The starting design is a 67-residue minibinder with three helices, set against the 23S rRNA-intervening sequence protein from Myroides. All structures and binding changes here come from computational modelling of the interface, not from measurement.

Target sequence: MLKKEPKKTLEAWEKAMDLVTYLYKESVVDQSSDHADLIAHIRERVLKIPLSIELSTFENCILSDQLESTRRECALLHTCLMLAKDLGVLEEEIIDTLIERIETVNELVSGLIEEEENEWDKLLLRI

Starting binder: NSLRELSRKSAKRVLKAIHAVLDKRSRESGGSLSPAEIYAEAVDVLDLIAEKKGLSDEVYQIALEQL

Modelled complex:
């Protein structure tokens, strides 16, 4: 596995992994539940967040472009959680905590994107 | 194959950057370049980006092929 910016992406990755762990622990439902499909979808989607951050460290990726994918997944998960909140699928406190943790990941990722885009802008002005 | 697709996405971003630089240079020069001169300039820009951003060999080659 090839790494480009291991220190700052590591923090985002760790927070994303903590988000996944928390969501899985707090979203256990009976397979016969009317809400099982939504919870399964939420669980599948949250996994994409740390995975997309991990992909951003690959030599084949431009960091900011791949991290935009992470931001999109955060936004999509946020929407799914608002639906889960409206349907009463999970306790409101659990949903609020999840949204807060998604925003923390999104803020870290946005900072990394901004730094990389500034570096691109400076390069392209000079050449 | 999924790594190839990541490389293609990265190359697309690089090509957009190359075109932006060439457009800027064309506006600033006011001159007319032959197709061969334009291609040579594009390769020069690609090489500068590759050096500074550390492009993988695969990303570089895909971008080069699509110039």
């Amino acid at each position: 596995m090839l790494k480009k910016e291991p220190k700052k992406t590591l923090e985002a990755w760790e927070k994303a992994m903590d988000l996944v762990t928390y969501l899985y622990k707090e979203s256990v439902v009976d397979q016969s539940s009317d809400h099982a499909d939504l919870i399964a979808h939420i669980r599948e989607r949250v996994l994409k967040i740390p995975l997309s951050i991990e992909l951003s460290t690959f030599e084949n990726c431009i960091l900011s472009d791949q991290l935009e994918s992470t931001r999109r997944e955060c936004a999509l998960l946020h929407t799914c959680l608002m639906l889960a909140k409206d349907l009463g699928v999970l306790e409101e406190e659990i949903i609020d905590t999840l949204i807060e943790r998604i925003e923390t990941v999104n803020e870290l990722v946005s900072g990394l994107i901004e730094e990389e885009e500034n570096e691109w802008d400076k390069l392209l002005l000079r050449i | 194959n999924s790594l190839r697709e990541l490389s293609r996405k990265s190359a697309k971003r690089v090509l957009k950057a190359i075109h932006a630089v060439l457009d800027k240079r064309s506006r600033e020069s006011g001159g007319s370049l032959s197709p061969a001169e334009i291609y040579a300039e594009a390769v020069d820009v690609l090489d500068l980006i590759a050096e500074k951003k550390g492009l993988s060999d695969e990303v570089y080659q895909i971008a080069l092929e699509q110039l």

The binder spans two regions of the target. At the loop from target F58 to I62, it places L3, L6, S7 and S10 from helix 1, S56 from a loop, and E58 and V59 from helix 3. At the target's C-terminal end, the hydrophobic W120, L123, L124 and I127 meet binder A17 and V21 from helix 1 and L48, I49, K52 and K53 from helix 2. Between these regions, binder R13 forms salt bridges with target D65 and E117.

Each candidate is compared with the baseline, the best design so far.

## Candidate 1

Could I49->V and E58->Q boost the binder's affinity for the target?

Prediction: No, they likely reduce binding.

Binder I49 rests against target W120 and L124, whereas valine, one carbon smaller, reaches only W120. Binder Q58 keeps glutamate's hydrogen bond to target N60. Thinner hydrophobic packing is a plausible cause, though neither replacement is tested alone.

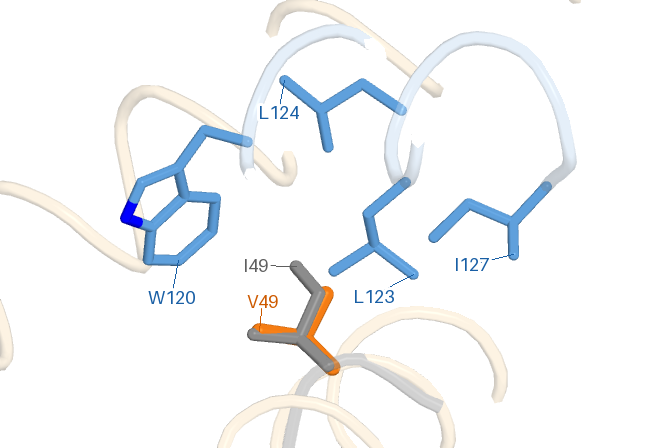
I49->V near target W120 and L124, with the old side chain gray, the new one orange and target residues blue. Each close-up shows one of several predicted models, with close polar atoms joined by dashes; the text counts only contacts that most of the models share.

## Candidate 2

Is V45->R with L48->Y an upgrade over the baseline?

Prediction: No, it is a large downgrade.

In helix 2, binder V45 grazes target I127 and L48 lies against it. The candidate has no reliably modelled placement, so its contacts are unknown. A long charged chain and a bulky ring may be hard to fit together around that isoleucine.

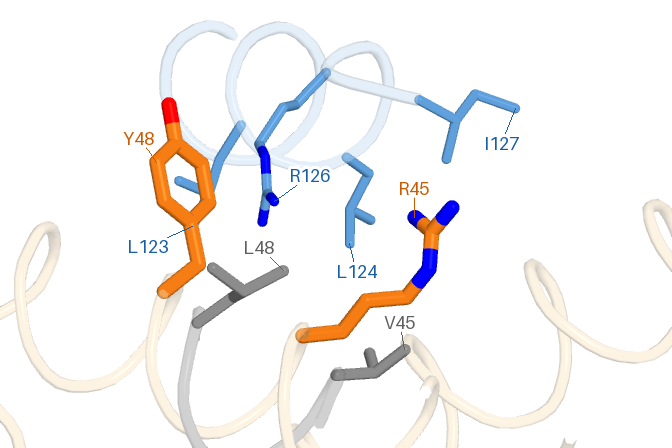
L48->Y and V45->R near target L123, L124, R126 and I127.

## Candidate 3

Is binding lower or higher after L6->H and R25->V?

Prediction: Much lower.

Binder L6 touches target C61, while R25, far along helix 1, hydrogen-bonds to the backbone of target I127. Histidine is more polar than leucine, and valine's side chain cannot form hydrogen bonds. Both ends of the helix may loosen, but the new arrangement is too uncertain to tell.

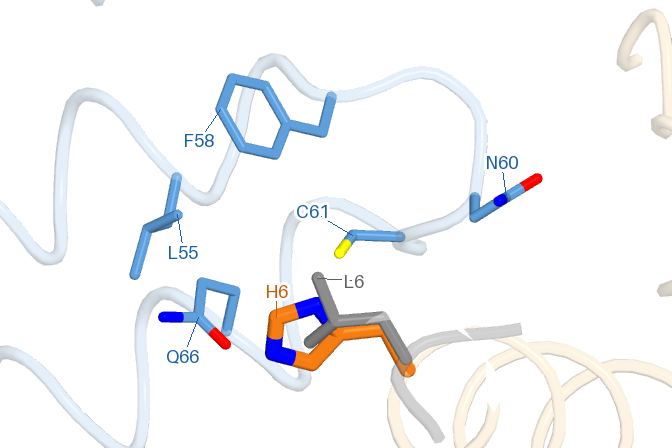
L6->H near target F58, N60 and C61.

## Candidate 4

With R13->M, S56->R and E58->N, does the binder become less sticky toward the target?

Prediction: Yes, far less sticky.

Uncharged methionine cannot reproduce binder R13's salt bridges to target D65 and E117. The other replacements alter binder S56, which meets target E59, and binder E58, which bonds to target N60. No dependable complex emerges, so the missing charge is only a suspect.

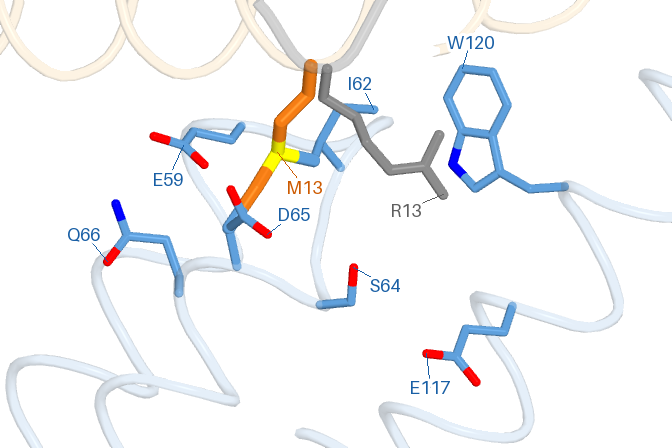
R13->M near target I62, D65, E117 and W120.

## Candidate 5

How would binding shift if the binder took on L3->Y and I49->M?

Prediction: It would likely weaken.

Binder L3 contacts target F58; tyrosine instead lies against target N60, with a backbone hydrogen bond. At binder position 49, methionine leaves target W120 and L124 for I127. Binder K24 also loses its bond to the backbone of target L124. Branched isoleucine may fill its site better than flexible methionine.

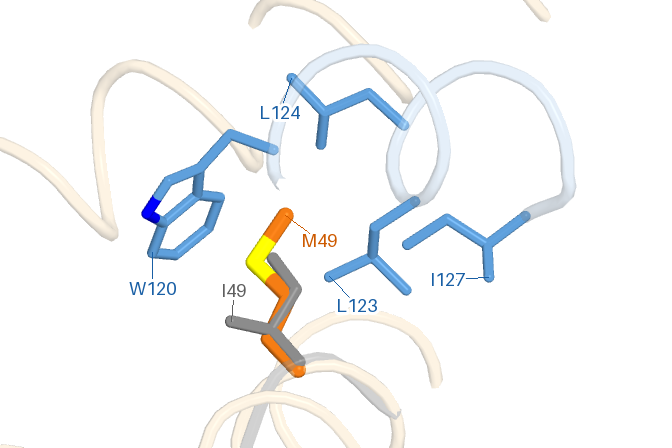
I49->M near target W120, L124 and I127.

## Candidate 6

Where does A20->K with L48->Q belong: stronger binder, weaker binder, or no change?

Prediction: Stronger binder. Both replacements enter the baseline.

Binder A20 makes no consistent contact, while lysine just reaches from helix 1 to target D121 and L124. Binder Q48 sits against target I127, as leucine does. Lysine may benefit from the nearby acid, and glutamine may suit a partly exposed edge, but such small contact changes leave the cause open.

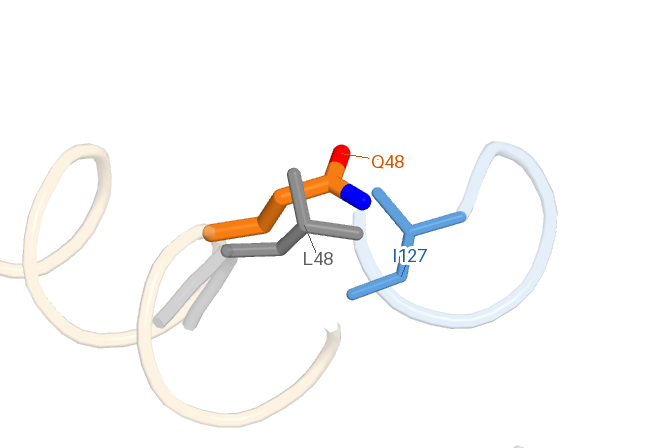
L48->Q beside target I127.

## Candidate 7

Could S10->N, R13->I and A17->S tighten the binder's hold?

Prediction: No, they likely loosen it greatly.

Binder N10 lacks serine's hydrogen bonds to the backbone of target N60 and I62. Binder I13 touches target I62, L63 and W120 but forfeits both salt bridges. Binder S17 keeps alanine's packing and adds a hydrogen bond to target W120.

The whole binder shifts, and its K9 and K20 pair with target D65 and D121, respectively. These gains apparently cannot make up for the original polar network.

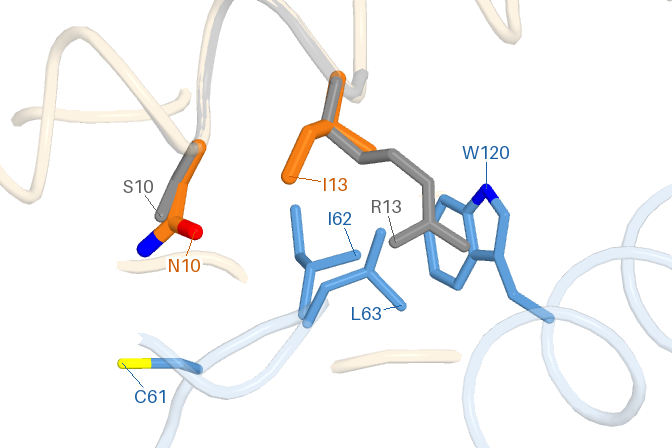
R13->I and S10->N near target I62, L63 and W120, with the old binder laid onto the new pose.

## Candidate 8

Do R13->K, S56->Y and V59->R amount to an upgrade?

Prediction: No, a steep downgrade.

Lysine keeps the charge of binder R13, but lacks the broad guanidinium group that may help it engage target D65 and E117 together. Binder S56 and V59, beside target E59 and N60, both become much larger. Without a trustworthy placement, crowding and lost pairing cannot be told apart.

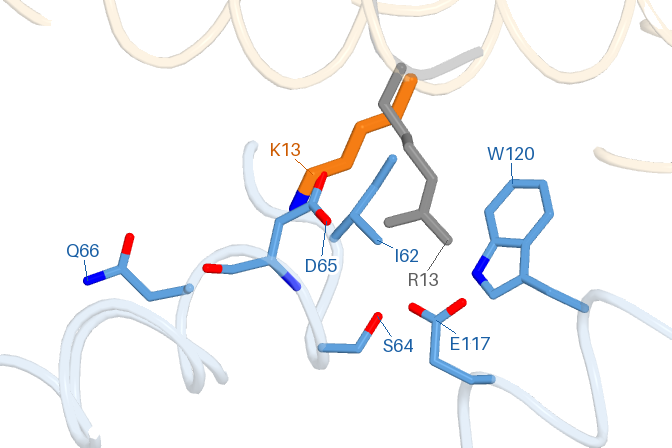
R13->K near target D65, E117 and W120, with the candidate laid onto the earlier design's pose.

## Candidate 9

After V45->M and V59->I, is binding higher or lower?

Prediction: Lower, by a wide margin.

Binder M45 meets target I127 more fully than valine, and binder I59 stays against target N60. Packing grows elsewhere too, yet binder K24 loses its hydrogen bonds to the backbone of target L124 and L125. Those bonds may be worth more than the added packing.

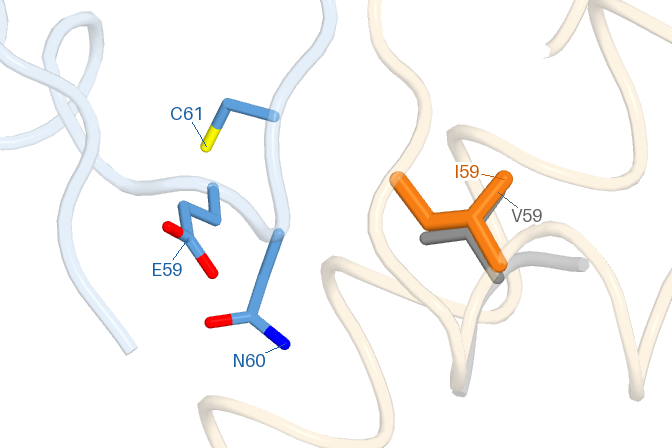
V59->I near target E59, N60 and C61.

## Candidate 10

Do L3->E and A17->D make the binder less sticky?

Prediction: No, it becomes stickier. Both replacements carry forward.

Binder position 3 trades packing against target F58 for a backbone hydrogen bond with N60. Binder D17 lies against target W120 and L124, just as alanine does. Target N60 gains a contact with binder S56 and loses its bond to binder E58. Aspartate is an unusual partner for hydrophobic residues, and the contacts do not clearly explain the gain.

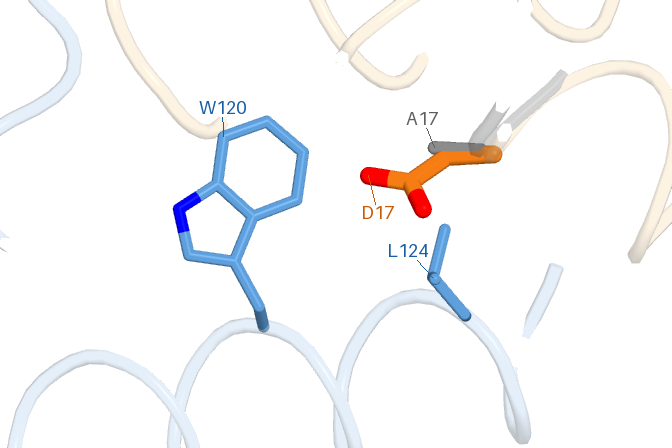
A17->D beside target W120 and L124.

## Candidate 11

What would D17->H and V59->L do to binding?

Prediction: It would probably weaken sharply.

Binder H17 still meets target W120 and L124, but binder L59 only brushes target N60 and I62, where valine sits against N60. Binder S10 loses its bond to target N60, and binder R13 and I49 lose contact with target W120 and L124, respectively. The larger side chains may disturb the fit across both regions.

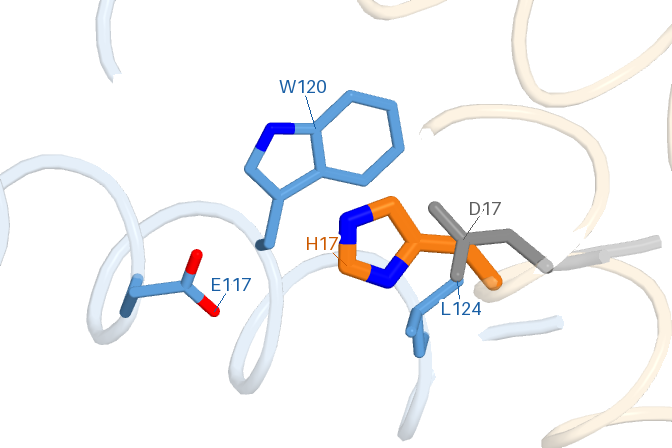
D17->H near target E117, W120 and L124.

## Candidate 12

Which bin fits D17->S, V21->M and S56->A: stronger, weaker, or unchanged?

Prediction: A much weaker binder.

Serine at binder position 17 gives up target W120 and scarcely reaches L124. Binder M21 keeps valine's partners, target L124 and I127, while binder A56 retains target N60 but loses E59. Binder R13 also leaves target W120, and binder K24 loses its bond to target L125. Several small losses may be adding up.

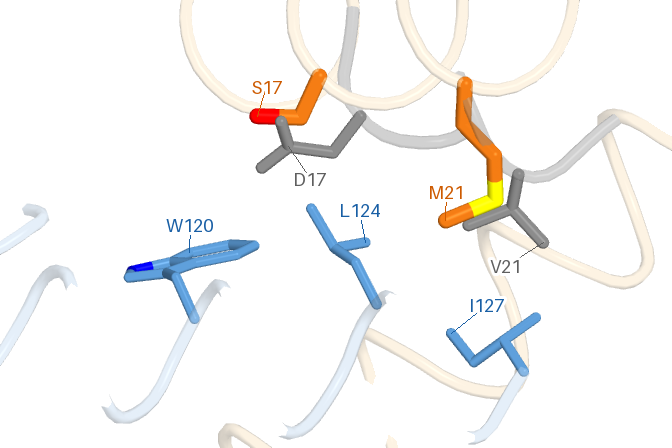
V21->M and D17->S near target W120, L124 and I127.

## Candidate 13

Could E3->K, R13->M and E58->R raise affinity?

Prediction: No, they likely lower it severely.

Two binder charges reverse near target N60, and methionine again removes the arginine that pairs with target D65 and E117. The binder cannot be placed with any certainty. This fits an important role for its R13, although the reversals may contribute.

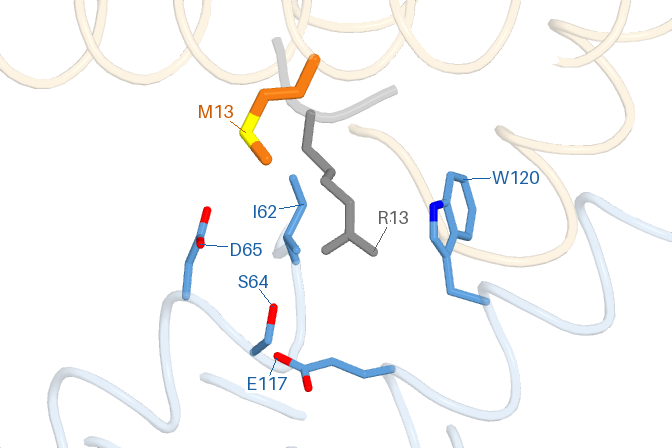
R13->M among target I62, D65, E117 and W120.

## Candidate 14

Is R13->N with V14->Y a step up from the baseline?

Prediction: No, it is a long step down.

Asparagine is short and neutral, so it cannot supply binder R13's salt bridges. Binder V14 only skims target I62 and W120, and tyrosine may need more room than that gap offers. Both readings are inferences, since no reliable structure results.

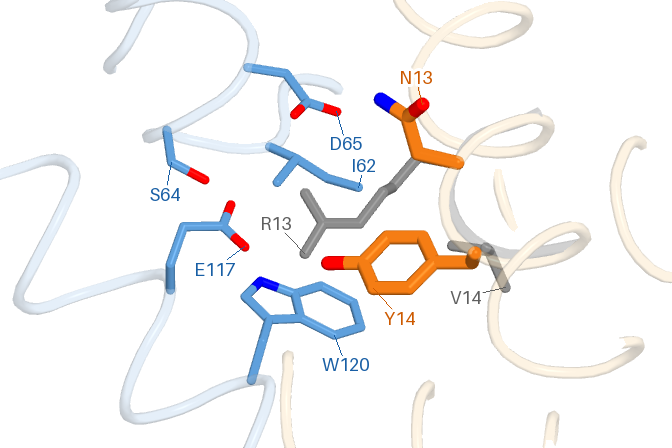
R13->N and V14->Y near target I62, D65, E117 and W120, with the candidate laid onto the earlier design's pose.

## Candidate 15

Does binding end up lower or higher with K24->Y and I49->Y?

Prediction: Far lower.

In the baseline, binder K24 bonds to the backbone of target L125, and binder I49 nestles against target W120 and L124. Rigid rings may match neither lysine's flexible reach nor isoleucine's compact shape, though the new contacts are unresolved.

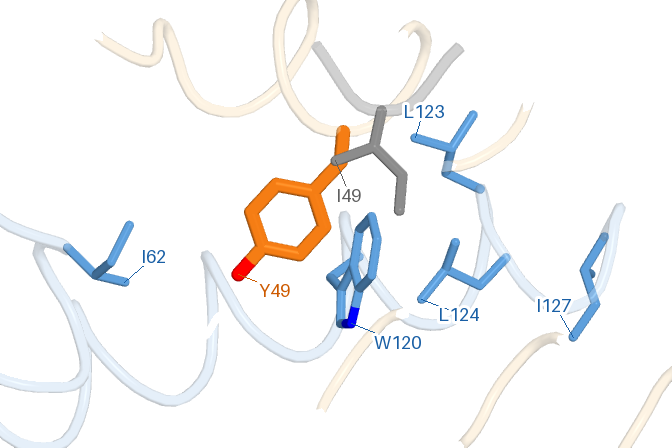
I49->Y near target W120, L123, L124 and I127.

## Candidate 16

With E3->K and K53->Y, is the binder any less sticky?

Prediction: Yes, much less sticky.

Binder K3 keeps the backbone hydrogen bond with target N60. Binder Y53 preserves lysine's packing against target W120 and L123, but exchanges salt bridges to target E116 and E119 for hydrogen bonds to the backbone of E119 and W120. The ring's shape or the charge reversal could be responsible; the contacts do not settle it.

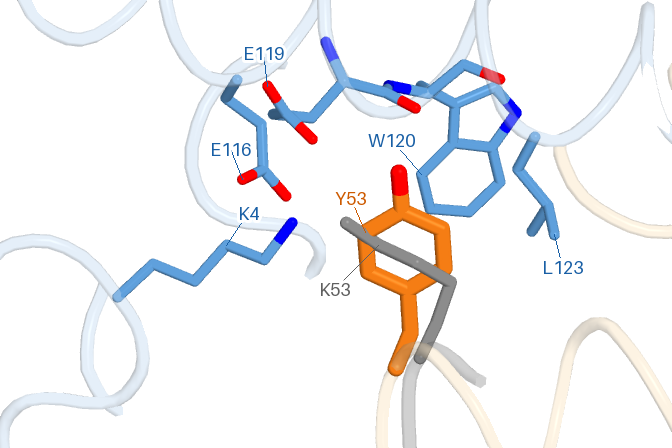
K53->Y near target E116, E119, W120 and L123.

## Candidate 17

How would binding respond to S7->A, K24->R and K53->M?

Prediction: It would probably strengthen. All three replacements are kept.

Where binder K24 bonds only to the backbone of target L125, arginine, with more hydrogen-bond donors, reaches that of L124, L125 and I127. Binder A7 touches target N60 without serine's hydrogen bond, while binder E3 and S56 each gain one to that residue.

Binder M53 gives up lysine's salt bridges but still covers target W120 and L123, a surface suited to its nonpolar chain, and binder I49 gains contact with target L123. Those bridges appear dispensable in this combination, though no single replacement can take the credit.

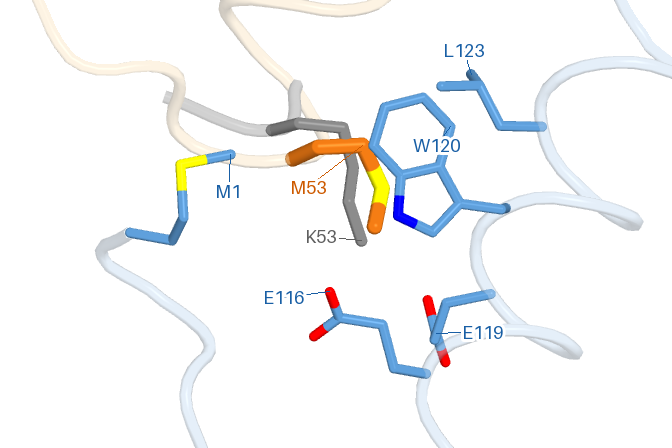
K53->M near target E116, E119, W120 and L123.

## The design and its target

Candidate 17 is the best design overall, predicted to bind far better than the start. It carries L3->E, S7->A, A17->D, A20->K, K24->R, L48->Q and K53->M.

Final binder: NSERELARKSAKRVLKDIHKVLDRRSRESGGSLSPAEIYAEAVDVLDQIAEKMGLSDEVYQIALEQL

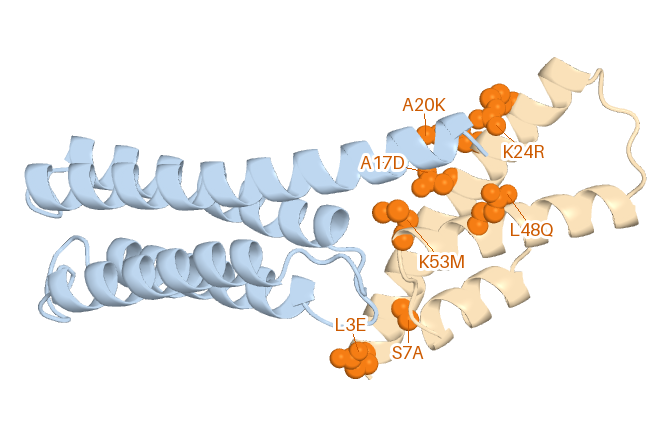
The whole final complex, with the target pale blue, the binder pale orange and side chains that differ from the start as orange spheres.

So what does this target want? Because the replacements come in groups, each preference is an inference. At the centre, the predictions favor binder R13 between target D65 and E117; every candidate that replaces it fares far worse, even with lysine. At the target loop, they favor hydrogen-bonding side chains at binder E3, S10, S56 and E58, with nonpolar packing from L6, A7 and V59.

Over the target's hydrophobic end, they favor nonaromatic, nonpolar binder residues at V21, I49 and M53, accompanied by polar D17, K20 and Q48, with R24 donating hydrogen bonds to the target backbone. They disfavor combinations that put lysine at binder position 3, enlarge V45 or V59, or introduce tyrosine at the interface positions tried.